# A nanobody against a bacterial HicB family protein

The surface covered by the nanobody was a largely acidic patch of a bacterial HicB family protein, where the edge of a β-sheet lay beside a helix with hydrophobic side chains between them. All structures and effects on binding described here were computed, not measured, and may be mistaken.

Target sequence: MKDFLEYKDYLGSVHFNADDEIFYGKIECIDDLISFEGNTVNDLKTAFIEAVEDYIELCKEAGKPAEKSYKGSFNIRISPAIHKKAKRQAIMQGISLNQFIQQAVEQAVTYNARQI

Starting nanobody: QVQLQESGGGLVQAGGSLRLSCAASGRTDRIKTMGWFRKAPGKEREFVAAIKLFGDRLYYADSVKGRFAFSRDNAKNTVYLQMNSLKPEDTAVYYCVAIRLSLEVIDDPKNFHYWGQGTQVTVSS

Computed backbone of the complex, before any changes:
């Protein structure tokens, strides 16, 4: 996973800001919008670990969950052509569009989990 | 544990100036973001200004841009808010805020863990 850091089951994205000449990232899959920065790759990695540790501690002190709540419902935007093809496939298989999308997503995340 | 102590509030005539100070003490080495919020009677807490300490990046609410200037003295763990061209609508309790995280959303008071006691600024017409 070329552009991500991992620590204690948190993912951190990795980016470079050319105007400021810094590395930065964001902690993914949480409700809060937390970033971290570094002037070098090693500084960025350290900043990520510290951000995760500080986030966990502050959530504990505030009595709030440290990760994103997922209810299984979300909105997507896909091309009209793919939308039509997905609907057709769902009809041919005798399932709803929602069921077809869930199966496709399950397959995709199962495949990616095997590559970790 | 971070403690924040504001000072410099007071009564001033419209068009005047005040300089607020906020001294941080305790575990200040991990502070990533500091800022100012204000609360006027009958209004919700309003973002005024913030600094992300990495790179000294400054952010201002539109209502104060060009009139207020945020600065810091890293050696003294102190931040300042220079308030110029004050208006009666600037009347509020001003709170210094801090957190040990680099926030993407810096204008939401719920995102700041450490708050000072507040200092009253009153601008007479």
């Amino acid at each position: 996973m070329k552009d991500f850091l991992e620590y204690k089951d948190y993912l951190g994205s990795v980016h470079f800001n050319a105007d400021d000449e810094i590395f930065y990232g964001k902690i993914e899959c949480i409700d809060d919008l937390i970033s971290f920065e570094g002037n070098t790759v090693n500084d960025l990695k350290t900043a990520f670990i510290e951000a995760v540790e500080d986030y966990i501690e502050l959530c504990k002190e505030a009595g709030k969950p440290a990760e994103k709540s997922y209810k299984g419902s979300f909105n997507i935007r896909i091309s009209p052509a793919i939308h039509k093809k997905a609907k057709r496939q769902a009809i041919m298989q005798g399932i709803s569009l929602n069921q077809f999308i869930q199966q496709a997503v399950e397959q995709a995340v199962t495949y990616n989990a095997r590559q970790i | 544990q971070v403690q924040l102590q504001e000072s410099g509030g007071g009564l001033v005539q419209a068009g005047g100036s005040l300089r607020l100070s906020c001294a941080a003490s305790g575990r200040t080495d991990r502070i990533k973001t500091m800022g100012w919020f204000r609360k006027a009677p009958g209004k919700e807490r309003e973002f005024v200004a913030a600094i992300k300490l990495f790179g000294d990046r400054l952010y201002y609410a539109d209502s104060v841009k060009g009139r207020f200037a945020f600065s810091r003295d890293n050696a003294k763990n102190t931040v300042y808010l220079q308030m110029n061209s004050l208006k009666p609508e600037d009347t509020a309790v001003y709170y210094c805020v801090a957190i040990r995280l680099s926030l993407e959303v810096i204008d939401d008071p719920k995102n700041f863990h450490y708050w000072g006691q507040g200092t009253q600024v009153t601008v007479s017409s």

Residues are numbered sequentially along each chain, without an antibody numbering scheme. In the starting model, the binder's CDR3 followed the target's L33 to E37 and set L101 against the helix. R30 of CDR1 reached the same helix, while F54 and R57 of CDR2 met the target's strands and an adjoining loop. Each mutant was made from, and compared with, the working design, meaning the best one up to that point.

## CDR3 along the sheet edge and its CDR1 and CDR2 flanks

E104->W scored about level with the starting design. The CDR3 glutamate had formed a salt bridge with the target's K26 and rested against K26 and L33. Tryptophan gave up the bridge but spread over Y24, I34 and S35 as well, keeping the backbone hydrogen bond to L33, and the binder's H113 picked up the target's A62. The broader contact may have offset the lost charge pair. The working design was unchanged.

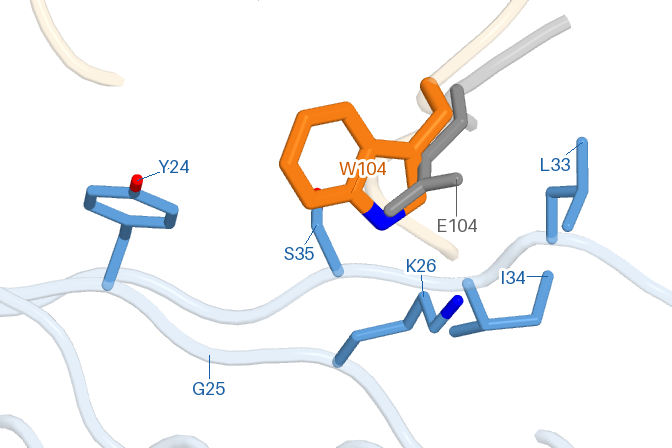
E104->W beside the target's Y24, K26, L33, I34 and S35, with the old side chain in gray, the new one in orange and target residues in blue. The close-ups each come from a single predicted structure, whose polar contacts are dashed; the text counts only contacts that most of the models share.

R30->Q + L101->M was inferior by the score, and the model could not place the binder reliably. R30 had lain against the target's E50 and paired with D54, a salt bridge that neutral glutamine cannot make. L101 had nestled among the target's I34, A51, D54, Y55 and L58, where methionine would be hydrophobic too, but longer and more flexible. Either change could have been responsible, and neither was kept.

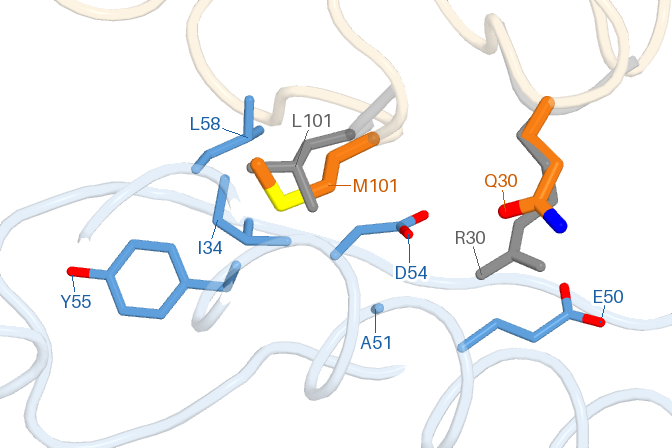
L101->M and R30->Q with the target's I34, E50, A51, D54, Y55 and L58.

F54->V + S102->E + E104->Q scored below the working design, with no dependable binding geometry. The binder's F54 had covered the target's I22, E37, G38 and N39, more surface than valine could be expected to span. S102 had hydrogen bonded to the target's S35 and E37, so a glutamate there risked repulsion from E37. Glutamine at 104 also removed the charge that had paired with K26. These possible costs could not be separated.

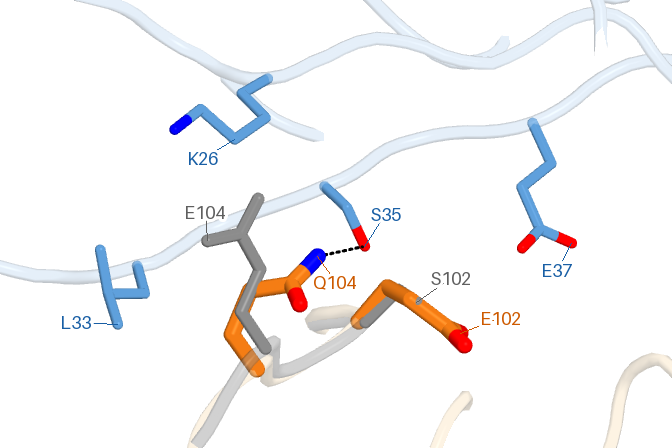
S102->E and E104->Q with the target's K26, L33, S35 and E37.

R30->K + S102->E was predicted to diminish binding, and again the complex was uncertain. Lysine retained the positive charge facing the target's E50 and D54, though with less reach and fewer hydrogen bond donors than arginine. Glutamate at 102 had now appeared in two inferior mutants, consistent with an unfavorable approach to the target's E37, but it was never tested alone.

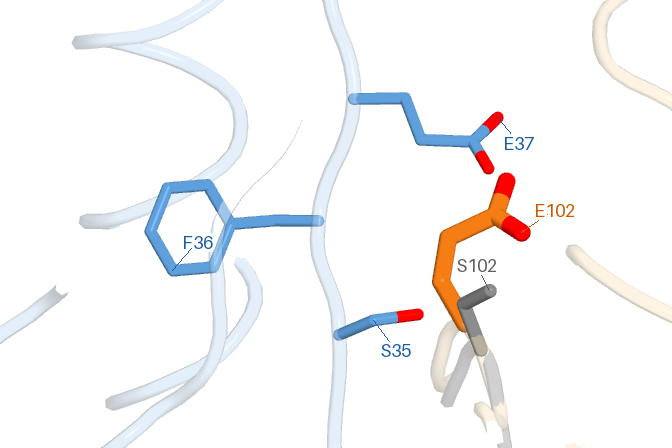
S102->E with the target's S35, F36 and E37.

## CDR3 against the helix

R100->S + L101->E ranked as inferior by the score and yielded no trustworthy placement. The binder's R100 had lain along the target's D54 and formed a salt bridge with E57. Serine removed that positive charge, while glutamate put a negative one where leucine had met mostly hydrophobic partners. Both changes plausibly suited an acidic helix poorly.

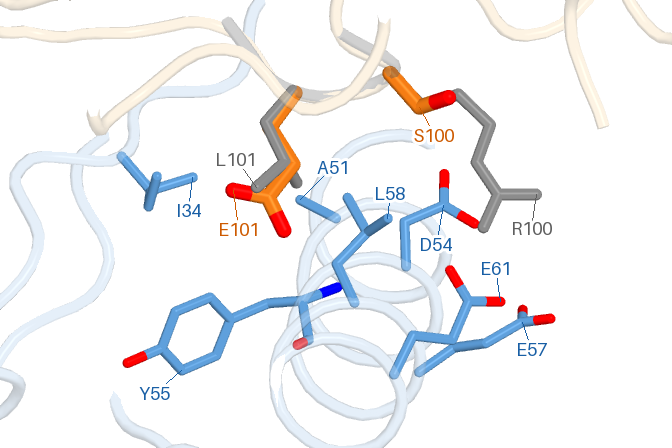
L101->E and R100->S, laid onto the earlier design's pose, with the target's I34, A51, D54, Y55, E57, L58 and E61.

K32->R + L101->Y + S102->R also scored below the working design, leaving the binder's position unresolved. K32 in CDR1 had only grazed the target's E50, and arginine preserved its charge. The other mutations put large side chains next to each other, in the leucine's niche and at the serine's contact with the target's S35 and E37. Crowding was possible, but there were no reliable new contacts to confirm it.

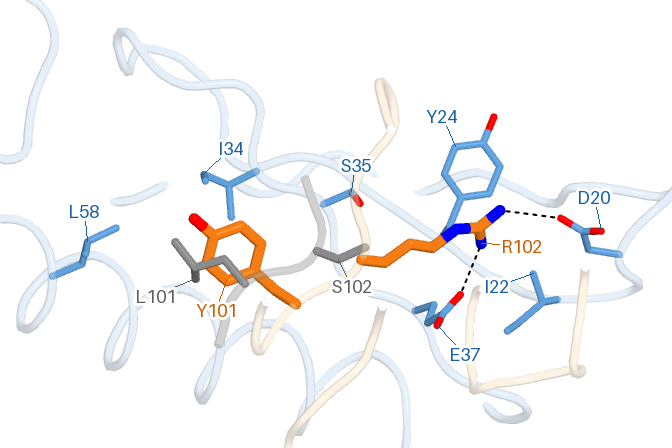
S102->R and L101->Y with the target's D20, I22, Y24, I34, S35, E37 and L58.

L101->D was predicted to weaken binding, and no convincing complex emerged. Here the effect belonged to a single mutation. Leucine had bridged the target's I34 and the helix residues A51, D54, Y55 and L58. Aspartate offered little hydrophobic surface and would have had to shed water next to the target's own D54, a likely reason for the drop. Leucine stayed.

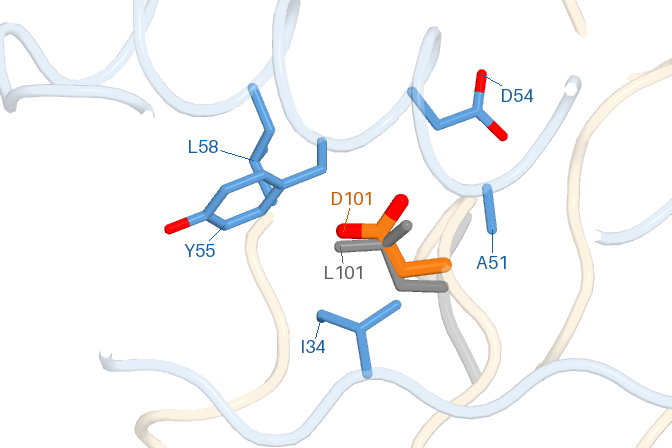
L101->D with the target's I34, A51, D54, Y55 and L58.

I99->L made little difference to the score. Isoleucine at this CDR3 position had leaned on the target's L58, whereas leucine only brushed it, and the binder's L103 gained contact with the target's I34. The exact fit at 99 seemed to matter little, and the mutation was not carried forward.

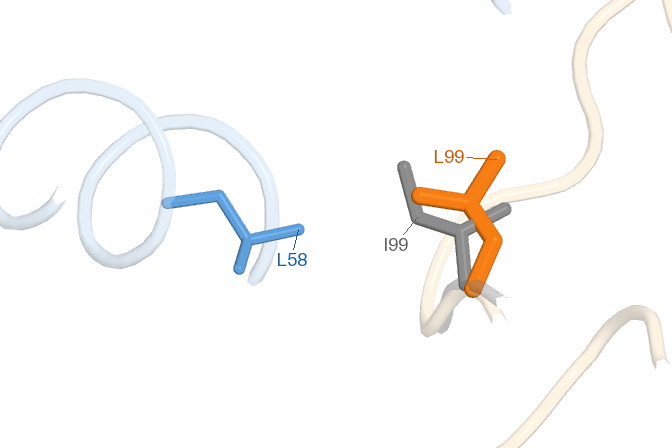
I99->L beside the target's L58.

R57->K + I99->Q + L101->Y scored roughly the same as the working design. Lysine in CDR2 preserved the salt bridge with the target's D20, and glutamine at 99 kept only a faint contact with L58. Tyrosine at 101 still met I34 and L58 but lacked leucine's contacts with A51, D54 and Y55. An aromatic ring could therefore be accommodated here, suggesting that tyrosine alone did not explain the result of K32->R + L101->Y + S102->R. The starting sequence remained the working design.

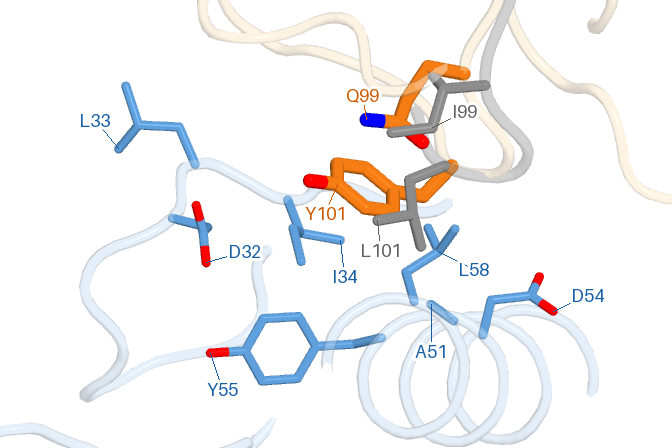
L101->Y and I99->Q with the target's D32, L33, I34, A51, D54, Y55 and L58.

## CDR3 and CDR2 across the sheet

I106->V was superior by the score and became the working design. Neither isoleucine nor the smaller valine made lasting contact with the target from this CDR3 position. Elsewhere, a salt bridge appeared between the binder's K52 and the target's E37. A small shift in how the loops settled might have allowed it, but the contacts at 106 itself did not explain the gain.

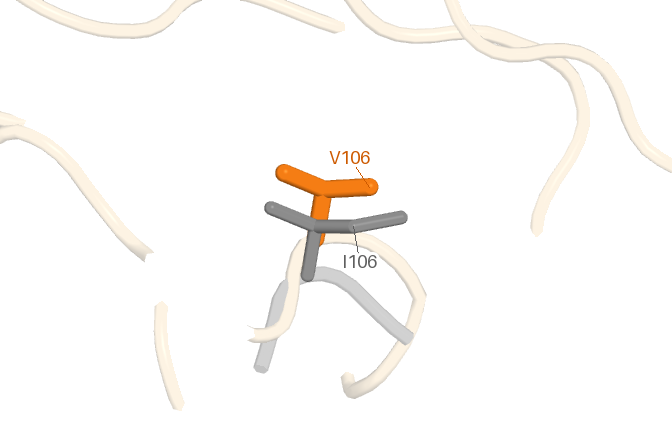
I106->V, with no target residue close enough to be drawn.

R30->H + F54->I + E104->V scored far below the new working design, with no reliable arrangement of the two proteins. In that design, R30 had formed salt bridges with the target's E50 and D54 and a hydrogen bond to the E50 backbone, which a shorter, mostly neutral histidine was unlikely to reproduce. Isoleucine removed the ring lying over the target's I22 and E37 to N39, and valine removed the charge facing K26. Disturbing all three CDRs at once may explain the size of the loss.

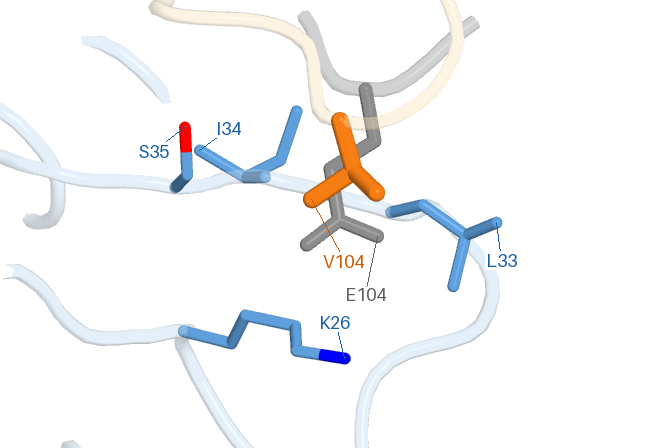
E104->V with the target's K26, L33, I34 and S35.

F54->K + I99->V + L101->H was predicted to diminish binding sharply, and the binder again had no well-defined position. Lysine replaced the flat ring on the target's strands with a flexible, charged chain. Valine shortened the side chain next to the target's L58, and histidine brought a polar ring between I34 and the helix. Since other changes at 99 had been tolerated, 54 and 101 were the likelier causes. The design carrying only I106->V was retained.

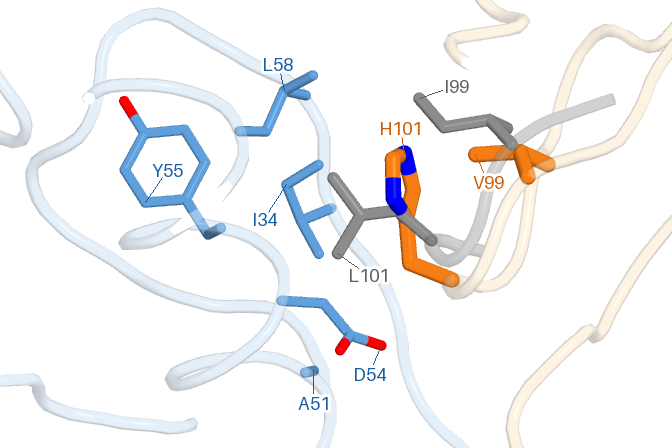
L101->H and I99->V with the target's I34, A51, D54, Y55 and L58.

G55->R + S102->Q + L103->Y was predicted to boost binding, and all three mutations entered the working design. G55 in CDR2 had made no regular contact, whereas arginine hydrogen bonded to the target's N39 and the backbone of D20 and E21, and rested against I22. Glutamine at 102 kept the serine's hydrogen bonds with S35 and E37, including the backbone pairing with S35. L103 had only skimmed the target's L33 and I34, but tyrosine settled against D32 and I34.

The binder's R57 also gained a salt bridge with the target's E37 as K52 lost its own, and H113 lost its packing against the target's E61. The added contacts at 55 and 103 offered a plausible explanation for the gain, though no single mutation could be credited.

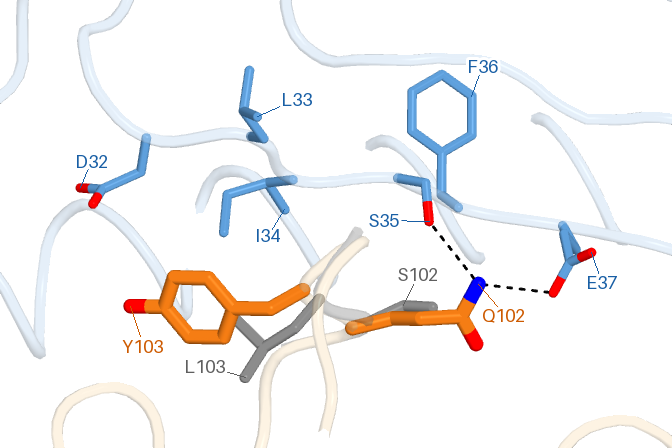
S102->Q and L103->Y with the target's D32, L33, I34, S35, F36 and E37.

F54->Y + Y103->L left predicted binding essentially unchanged. Tyrosine at 54 stayed on the target's I22 and E37 and added a hydrogen bond to the N39 backbone, but no longer lay against G38 and N39. Leucine at 103 returned to a glancing contact with L33 and I34.

Elsewhere, the binder's R100 gained a salt bridge with E61, Q102 moved against E37, and E104 against S35. R55 lost its bond to the E21 backbone, Q102 a backbone hydrogen bond to S35, and E104 its bridge with K26. Gains and losses may have cancelled, and the working design kept F54 and Y103.

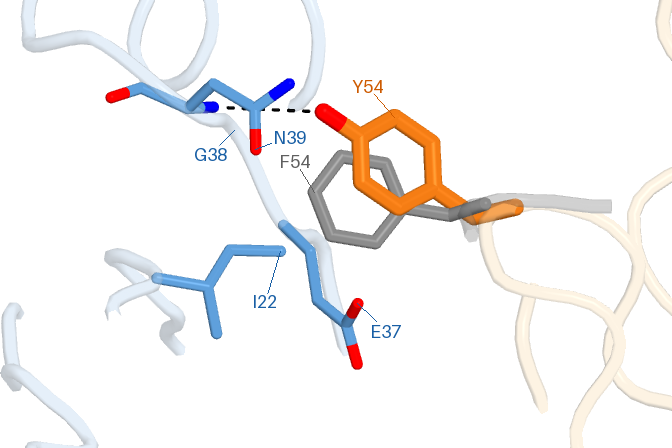
F54->Y with the target's I22, E37, G38 and N39.

T33->I + Q102->S + Y103->L proved inferior by the score. The binder's position 33, in CDR1, had no persistent target contact with either side chain. Serine at 102 made the same hydrogen bonds as glutamine, leucine at 103 gave up the firm contact with the target's D32 and I34, and the binder's R57 lost its bridge with E37. Those losses may have contributed, but Y103->L had been tolerated alongside F54->Y, and an indirect effect of I33 could not be excluded. The mutant was set aside.

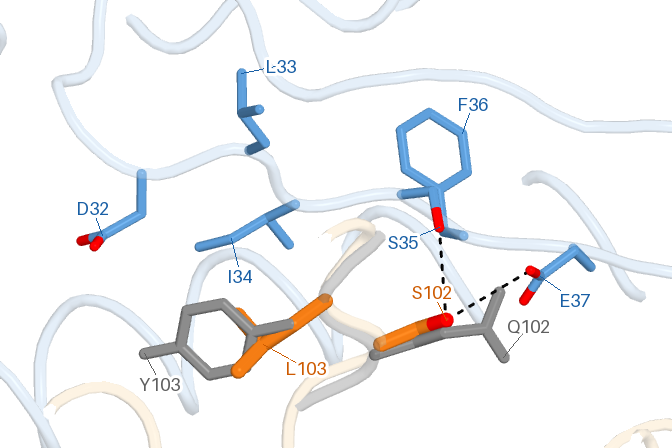
Q102->S and Y103->L with the target's D32, L33, I34, S35, F36 and E37.

I99->T + E104->Y scored above the working design and replaced it. Threonine at 99 let go of the target's L58, which the binder's R100 now contacted. Tyrosine at 104 surrendered the K26 salt bridge but lay across K26, L33, I34 and S35, retaining the backbone hydrogen bond to L33. The ring's wider coverage may have helped. However, tryptophan had covered similar ground without a gain in the starting design, so the benefit could have depended on ring size, on T99 or on the mutations adopted in between.

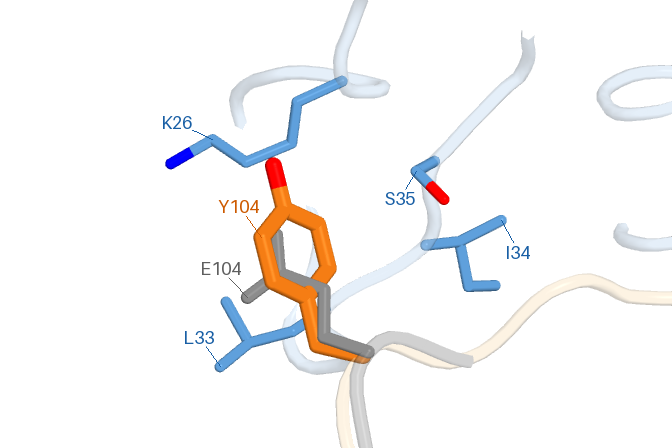
E104->Y with the target's K26, L33, I34 and S35.

## The whole interface

The best design carried G55->R + I99->T + S102->Q + L103->Y + E104->Y + I106->V. It scored far above the starting nanobody, and its interface was predicted with moderate confidence.

Final nanobody: QVQLQESGGGLVQAGGSLRLSCAASGRTDRIKTMGWFRKAPGKEREFVAAIKLFRDRLYYADSVKGRFAFSRDNAKNTVYLQMNSLKPEDTAVYYCVATRLQYYVVDDPKNFHYWGQGTQVTVSS

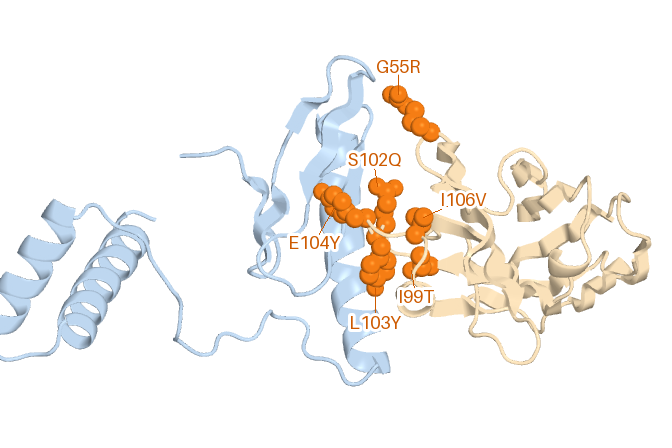
The whole final complex, with the target in pale blue, the binder in pale orange and side chains that differ from the start as orange spheres.

The predictions favored a hydrophobic side chain at binder position 101, between the target's I34 and its helix, with leucine retained and tyrosine tolerated in one combination. Beside it, the backbone of 102 and 104 paired with the target's S35 and L33. Neutral, polar glutamine or serine at 102 could hydrogen bond to E37, and tyrosines at 103 and 104 covered the neighboring surface in the best model. Position 54 appeared to suit an aromatic ring over the target's I22 and E37, while 99 tolerated varied side chains. Valine was preferred to isoleucine at 106, for no evident reason at the interface.

Around this core, the models favored positive side chains: the binder's R30, K32 and R100 facing the target's E50, D54 and E57, R57 facing E37, and R55 donating hydrogen bonds to N39 and the D20 backbone. The clearest thing to avoid was aspartate at 101. On weaker evidence, from combined mutations only, the predictions also argued against glutamate at 101 or 102, a nonaromatic residue at 54, and giving up arginine at 30 or 100.